Side-chain edits in a minibinder against an HTH luxR-type domain-containing protein

Our target is an HTH luxR-type domain-containing protein from Actinomycetes.

Here is the target sequence: MLPTTEVLEQDLLKVRGLVESMAAQRRNQTANDSLVTQLSLNPESLEEAAQNLMSQASETLCLIIGERSETATAVISAFRRIAPVLAPQVTVRALVPPVTRTREALAALFPERAQVRLAMLSGLTAVVSDAKTTLVSNTPGDPSLIHNSSVATNLRALFDTVWPTAQVLDQHLRLREQSHAEELRRVLGCLQEGLIDDVAARKVSMSVRTYRRHVADLMALLGTSSRFQAGARAVETGLLPRRSTRVAARPVPADIVSRVSPECST

And here is the starting minibinder: MSPDEERRRRLQRRIVGVMWAVYADFVRHIARRNPELARELADLGRRVGRATVEAFDLPEELYERFRRPLDEIVNS

This is the structural model for those sequences.
């Protein structure tokens, strides 16, 4: 849903600010040259630089996490180390990509100290401290520490523009688990009925390959090597209602939620 | 060219590259809800980028790294 004139005006004002900042960088390049430090590619040195920047925050810390980046790994590690001792008045917000390898691991890496939302920003990884100093990488293996308030303000403006519409991490994880659990309950129902794979897959509107993958996942979760045992075990553990009342069946146990399939369908 | 001048140009390229990446990400965000505005902003970005490359004699590779994401946004 697209909000109206007010949202468009806010976007245009932010664009104007970005263009003016870019023009100012052209005019003031000599002053900017003294404010950039190329950082070492050594992972420990990079993590230490990120931690030092974060520890200096007095009001705000904004984290932008890119995909497949050594800088992103260092930033996350640095945050985990500093979070317990970070001043309590500092607000911490993070934008992370939704395609991280393990969602549970990602949620564990950002404890309740930080507000985390999901956004797909390109390869940009950044730490913005108090809109003054940034650690930033927009290409792999090219991190810089930039002591330039114009850069920090622009990165903060991008962050603040994306933040309101970015999905809250906890809500995302719950929705994915609910959808996956519903699929697993339908698969369990087919196993309880004794349907062969082709018939079952058609009944639950899945490919046979996807259906078989779900069956394998259920068997591993339930600790069984038999499809018939999986159905019986699901009833014994309360994952599946006894008969004909599979609507509103009990949720899949929490240990199922530790893995989320990267493919919902073939 | 002096060593200080070479360092200054390298750092200038770094800052310009970061600012262009920010611009491209912002255009990408806008394109999800207002693709017509995103096309206009991509056109503006390309023109400003070209002018910047010419005014400061920056490497063409830097301009291509900026232009390509903008083209992808409007052509998707």
């Amino acid at each position: 849903m697209l909000p109206t004139t007010e949202v468009l005006e806010q976007d245009l004002l932010k664009v104007r600010g970005l263009v003016e900042s870019m023009a100012a960088q052209r005019r003031n390049q000599t002053a900017n040259d003294s404010l950039v430090t190329q950082l070492s590619l050594n992972p420990e040195s990079l993590e230490e630089a990120a931690q030092n920047l974060m520890s200096q925050a007095s009001e705000t810390l904004c984290l932008i996490i890119g995909e497949r980046s050594e800088t992103a790994t260092a930033v996350i590690s640095a945050f985990r180390r500093i979070a317990p001792v970070l001043a309590p008045q500092v607000t911490v917000r993070a934008l992370v990509p939704p395609v991280t390898r393990t969602r549970e691991a990602l949620a564990a890496l950002f404890p309740e100290r930080a507000q985390v939302r999901l956004a797909m920003l390109s390869g940009l990884t950044a730490v913005v401290s108090d809109a003054k100093t940034t650690l930033v990488s927009n290409t792999p293996g090219d991190p810089s520490l930039i002591h330039n308030s114009s850069v920090a303000t622009n990165l903060r403006a991008l962050f603040d523009t994306v933040w309101p519409t970015a999905q809250v991490l906890d809500q995302h994880l719950r929705l994915r688990e609910q959808s996956h659990a519903e699929e697993l309950r339908r698969v369990l129902g087919c196993l309880q009925e004794g349907l062969i794979d082709d018939v079952a897959a058609r009944k639950v509107s899945m490919s046979v390959r996807t259906y078989r993958r779900h069956v394998a996942d259920l068997m591993a979760l339930l600790g069984t090597s038999s499809r018939f045992q999986a159905g019986a075990r699901a009833v014994e553990t309360g994952l599946l209602p006894r008969r004909s009342t599979r609507v509103a069946a009990r949720p899949v146990p929490a240990d199922i939620v530790s893995r989320v399939s990267p493919e919902c369908s073939t | 060219m002096s060593p200080d001048e070479e360092r200054r140009r390298r750092l200038q390229r770094r800052i310009v590259g970061v600012m262009w990446a920010v611009y491209a990400d912002f255009v990408r965000h806008i394109a999800r809800r207002n693709p017509e505005l995103a096309r206009e902003l991509a056109d503006l970005g390309r023109r400003v980028g070209r002018a910047t490359v010419e005014a400061f004699d920056l490497p063409e590779e830097l301009y291509e790294r900026f232009r390509r994401p903008l083209d992808e946004i409007v052509n998707s």

However plausible they seem, the structures and binding effects that follow are all computed predictions, not measurements.

We begin with p.Phe56Tyr, which scores below the starting design. Phe56, on the binder's second helix, rests against target Arg26. Tyrosine adds only a hydroxyl, yet the binder can no longer be placed reliably, so we have no contacts to explain the drop.

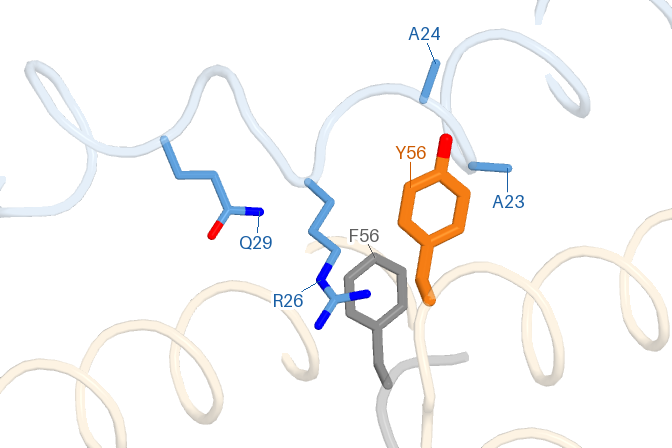
Here is p.Phe56Tyr, with the old side chain in gray, the new one in orange, and target residues including Arg26 and Gln29 in blue. Only one of the repeated predictions is pictured each time, with dashes for its possible hydrogen bonds; a bond that most other predictions lack is treated as absent in the text.

The same swap on the first helix, p.Phe26Tyr, scores above the start and becomes the best design so far. The ring gives up target Val15 but keeps Lys14, Leu18, Leu158 and Thr161, and it gains hydrogen bonds to the target backbone at Ala157 and Leu158. The hydroxyl probably helps by anchoring a ring that is already well packed.

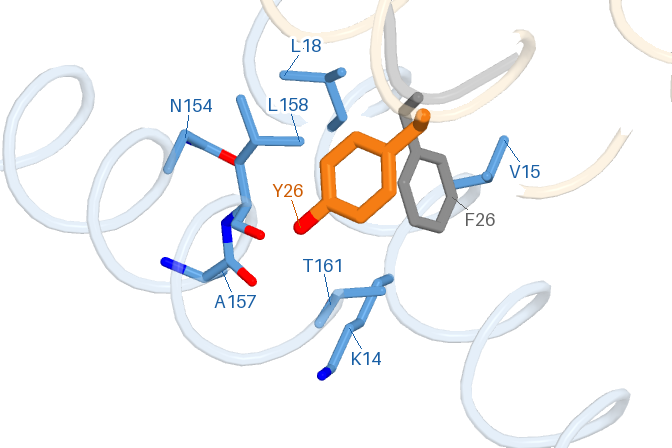
We see p.Phe26Tyr among target Lys14, Leu18, Ala157, Leu158 and Thr161.

Next, p.Ile15Trp/p.Arg65Thr scores far below the best design so far. Binder Ile15 sits against target Gln25, Asn148 and Val151, while Arg65, on the third helix, only grazes target Thr139. No trustworthy pose emerges. Tryptophan may be too bulky, but we cannot separate the edits.

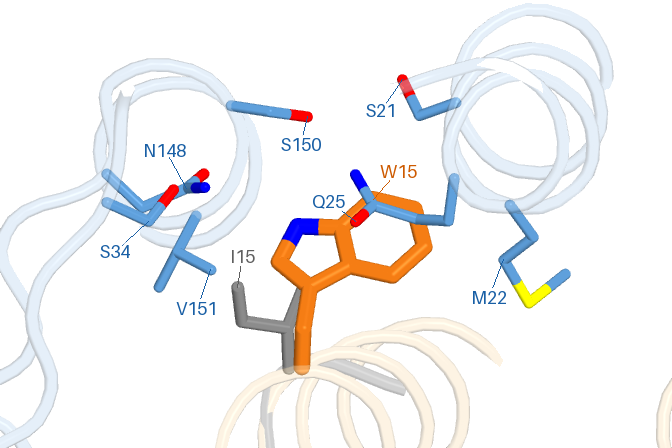
The p.Ile15Trp edit is laid onto the earlier pose, near target Gln25, Asn148 and Val151.

On its own, p.Ile15Asn also scores far below, again without a reliable pose. Asparagine is close to isoleucine in size but polar, which suggests that the patch around target Val151 needs a hydrophobic partner.

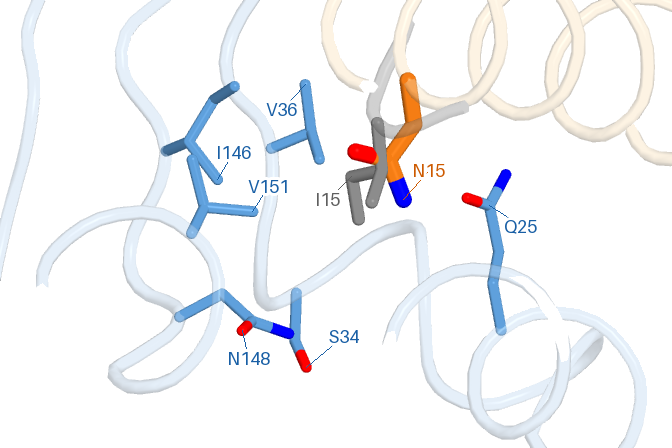
This is p.Ile15Asn, with target Gln25, Asn148 and Val151.

With p.Val22Leu/p.Arg28His, the design scores far below as well, and its placement is uncertain. Binder Val22 nestles among target Leu18, Asn154, Leu155 and Leu158, whereas binder Arg28 merely brushes target Met120 and Ser122. Crowding by leucine is plausible, though neither edit is tested alone.

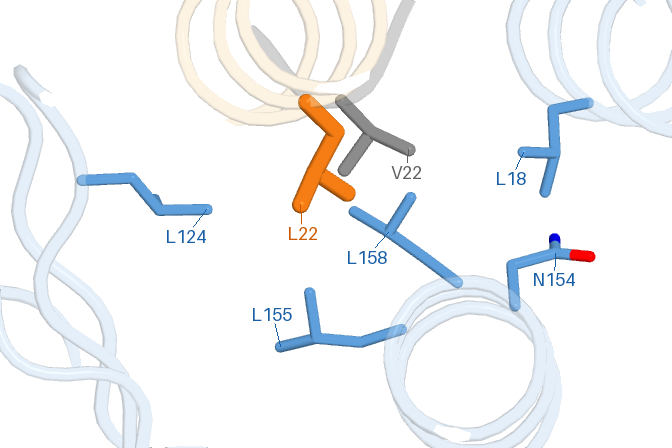
Target Leu18, Asn154, Leu155 and Leu158 surround p.Val22Leu.

Now take p.Leu11Asp, which scores far above the best design so far and replaces it. Leucine, early in the first helix, lies against target Ser34 and Val36. Aspartate keeps the Val36 contact and hydrogen bonds to that residue's backbone, while binder Ile15 also reaches Val36. An available backbone NH on this target strand may explain why a carboxylate suits it.

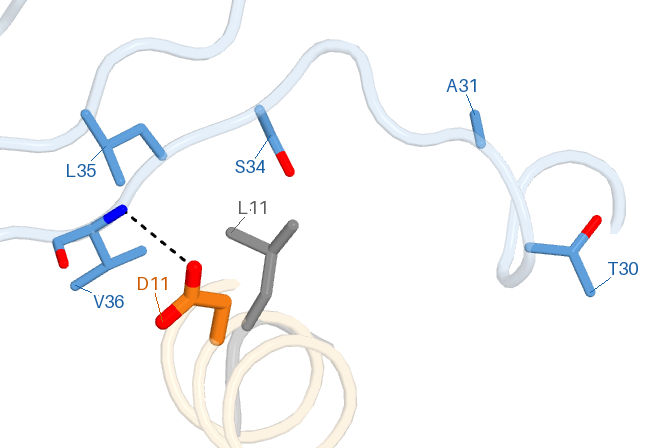
Here p.Leu11Asp appears beside target Ser34, Leu35 and Val36.

The variant p.Phe56Leu scores about level, so we leave it behind. Phenylalanine touches target Arg26 and Gln29, but leucine finds no lasting partner, and binder Asp11 loses its hydrogen bond. The contacts do not explain why these losses cost so little.

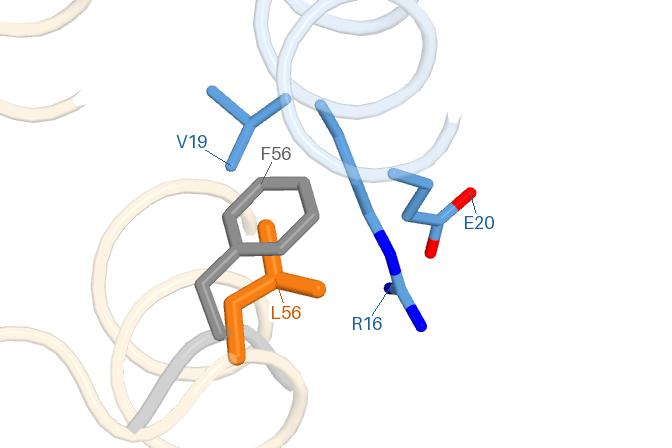
For p.Phe56Leu, the old binder is laid onto the new pose, near target Arg16, Val19 and Glu20.

Back on the first helix, p.Asp25Asn scores above the best design so far and is kept. Both side chains contact target Leu121 and Leu158 and hydrogen bond to the backbone of Ser122; elsewhere, binder Tyr26 loses a contact with target Val15. The likely advantage is that a neutral amide is easier to bury beside leucines than a charge.

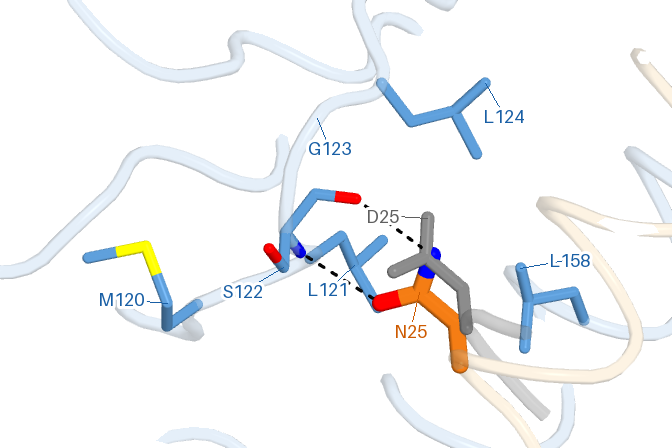
We see p.Asp25Asn with target Leu121, Ser122 and Leu158.

For p.Ala21Ser, the score is about the same. Serine preserves alanine's contact with target Asn138 and adds a hydrogen bond, and binder Tyr26 regains target Val15. The bond may only repay the cost of taking a hydroxyl out of water. Alanine stays.

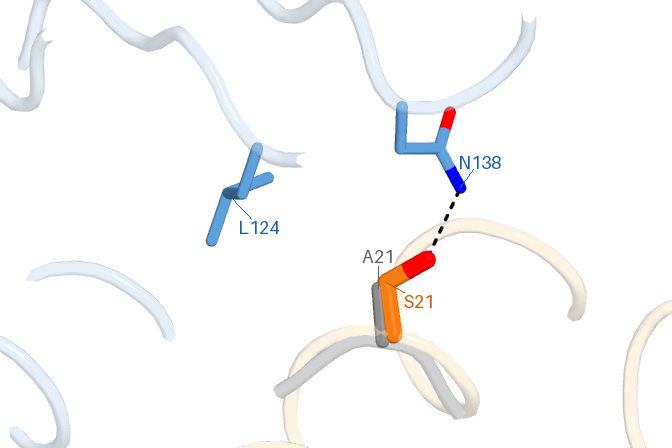
This view shows p.Ala21Ser with target Leu124 and Asn138.

In a binder loop, p.Asn34Thr also scores level and is set aside. Asparagine touches target Pro3 and Leu8, and threonine only Leu8, with binder Tyr26 again picking up target Val15. The Pro3 contact seems dispensable.

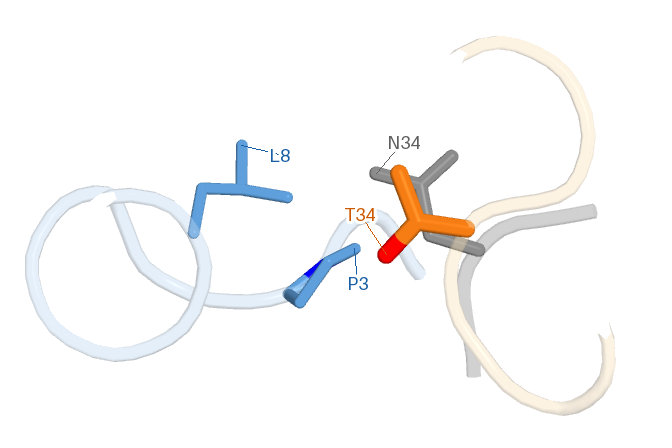
Target Pro3 and Leu8 are drawn with p.Asn34Thr.

The pair p.Arg8Trp/p.Ala55Leu roughly ties with the best design so far and is not kept. Binder position 8 trades target Thr30 for Asn28 and Ala31. Position 55 still touches target Arg26 but loses its backbone hydrogen bond to it, while binder Asp11 and Ile15 gain target Leu35. These changes may simply cancel.

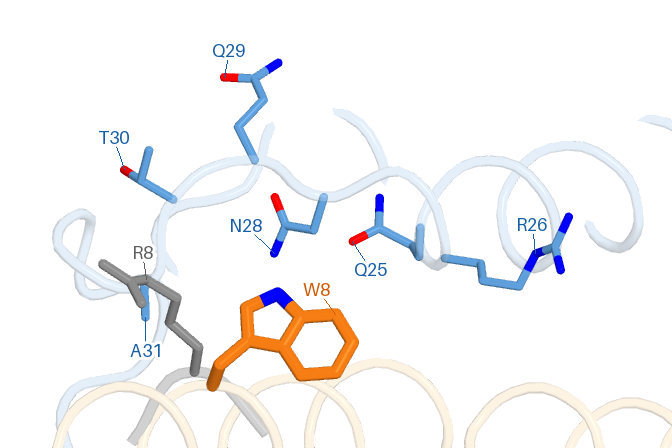
Here is p.Arg8Trp near target Asn28, Thr30 and Ala31.

Then p.Arg14Met scores about the same, so arginine remains. Binder Arg14 forms a salt bridge with target Asp142 and hydrogen bonds to Asn138, Ser144 and the backbone of Val136 and Asp142. Methionine retains only the packing against target Val36. That polar network apparently brings little net benefit, perhaps because water serves those groups equally well.

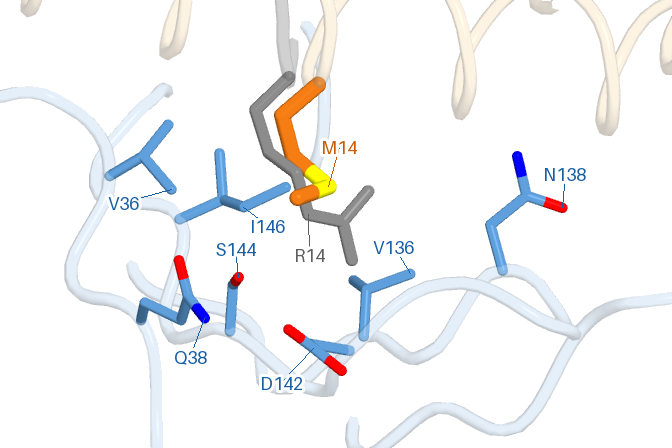
We see p.Arg14Met with target Val36, Asn138, Asp142 and Ser144.

With p.Arg32Trp, the score again holds level, and the edit is dropped. Neither side chain makes steady contact with the target, so the ring presumably has nothing to offer. Among scattered changes elsewhere, binder Arg33 loses its salt bridge to target Asp11.

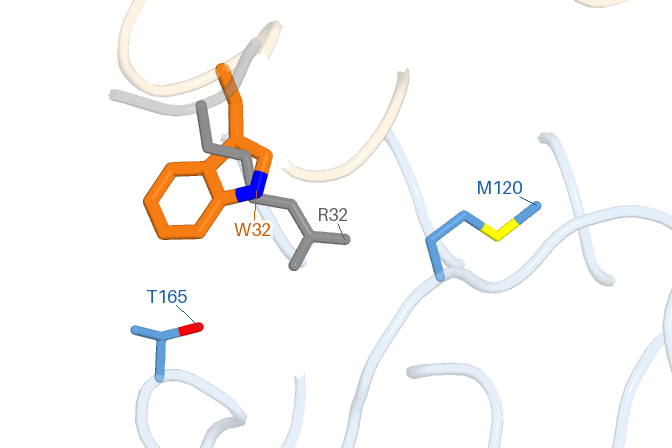
This is p.Arg32Trp, drawn with target Met120 and Thr165.

Together, p.Arg14Ile/p.Met19Tyr score above the best design so far, and both carry forward. Isoleucine exchanges the polar network for packing against target Val36 and Gln38. Tyrosine keeps methionine's contacts with target Met22, Val151 and Asn154, loses Ser150, and adds Leu18 and Ser21. Binder Gln12 also gains a hydrogen bond to target Gln25. Broader hydrophobic packing may be the reason, but neither edit can claim the credit alone.

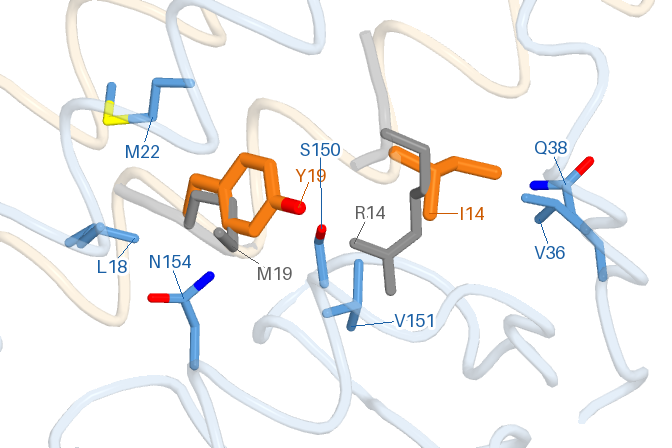
The edits p.Arg14Ile/p.Met19Tyr appear with target Leu18, Met22, Val36, Gln38 and Val151.

On this new background, p.Phe56Leu scores about level and is not adopted. The binder shifts, and position 56 moves from target Arg26 to Arg16 and Val19. Binder Ile15 gains target Leu18 and Met22, while binder Ile14 loses target Gln38, in what looks like an even trade.

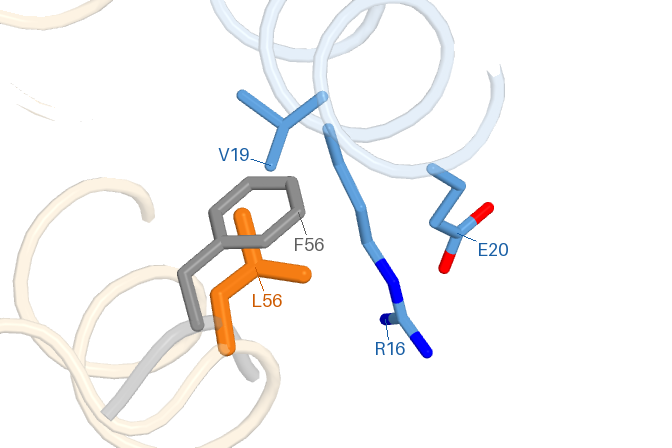
Target Arg16, Val19 and Glu20 accompany p.Phe56Leu, with the old binder overlaid on the new pose.

The combination p.Trp20Phe/p.Phe56Leu/p.Pro69Glu scores above the best design so far and takes its place. Binder Phe20 settles against target Met22, which tryptophan hardly reaches. Leu56 holds target Arg26 and adds Gln25, and Glu69 skims target Ser122 where proline has no stable contact. Along the second helix, Leu41 gains target Leu12, Val48 gains target Val19, and Thr52 hydrogen bonds to target Arg26, although binder Gln12 lets go of target Gln25. Smaller side chains may let that helix sit closer. Since Leu56 alone is neutral, the gain seems to need at least one companion edit.

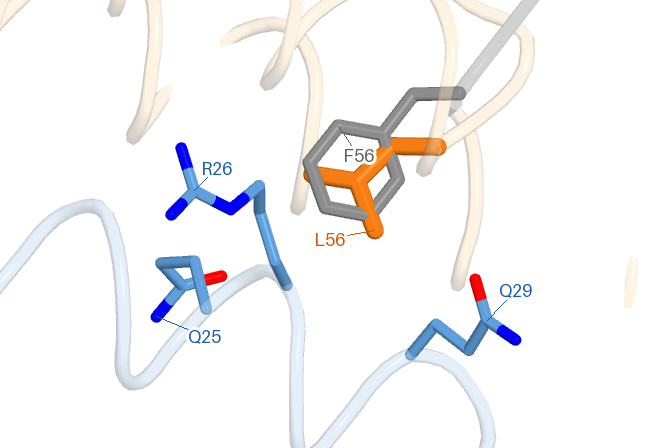
Here p.Phe56Leu is shown with target Gln25, Arg26 and Gln29.

At the end of the first helix, p.Arg33Gln scores about even and is not retained. Arginine only just reaches target Thr165, and glutamine touches target Pro3 instead, while binder Arg8 gains a hydrogen bond to the backbone of target Gln29. This position appears tolerant.

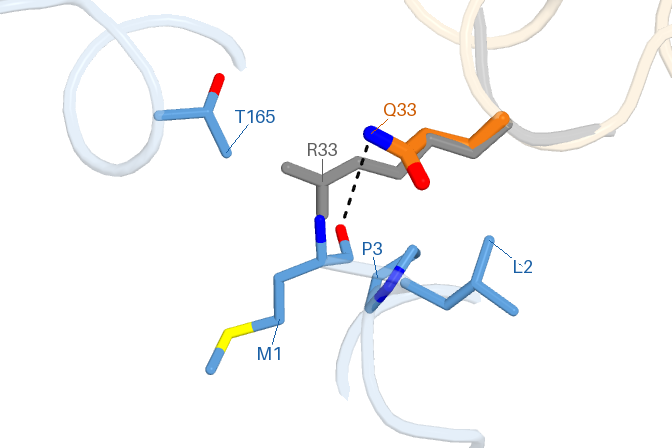
We see p.Arg33Gln with target Pro3 and Thr165.

The overall best design therefore carries p.Leu11Asp/p.Arg14Ile/p.Met19Tyr/p.Trp20Phe/p.Asp25Asn/p.Phe26Tyr/p.Phe56Leu/p.Pro69Glu. It scores far above the start, and its interface is predicted with confidence.

Here is its sequence: MSPDEERRRRDQRIIVGVYFAVYANYVRHIARRNPELARELADLGRRVGRATVEALDLPEELYERFRRELDEIVNS

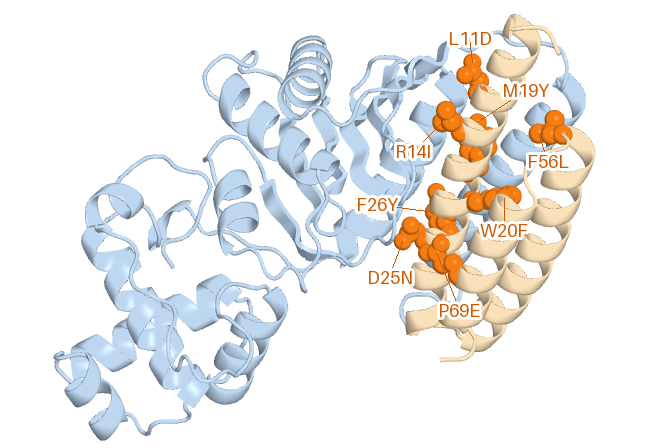
The whole complex shows the target in pale blue, the binder in pale orange, and the side chains that differ from the start as orange spheres.

So what does this target want? The predictions favor an interface carried mainly by the binder's first helix. Compact hydrophobic side chains, Ile15, Val18 and Val22, meet target Val151, Leu155 and Leu158. Aromatic rings at binder positions 19, 20 and 23 cover target Leu18 and Met22, and isoleucine serves at 14, though the edits at 14, 19 and 20 help only as tested, in groups. The second helix adds aliphatic packing at 37, 41 and 48, and meets target Arg26 through Thr52, Ala55 and Leu56.

The predictions also favor polar groups near the target's backbone: tyrosine at binder position 26, neutral asparagine at 25, and aspartate at 11, although in the best design it is binder Arg10 that hydrogen bonds to target Val36. They argue against asparagine at 15 and tyrosine at 56 and, less certainly, against extra bulk at 15 or 22. And they give little reason to add large rings at the margins, or to chase a hydrogen bond or salt bridge for its own sake.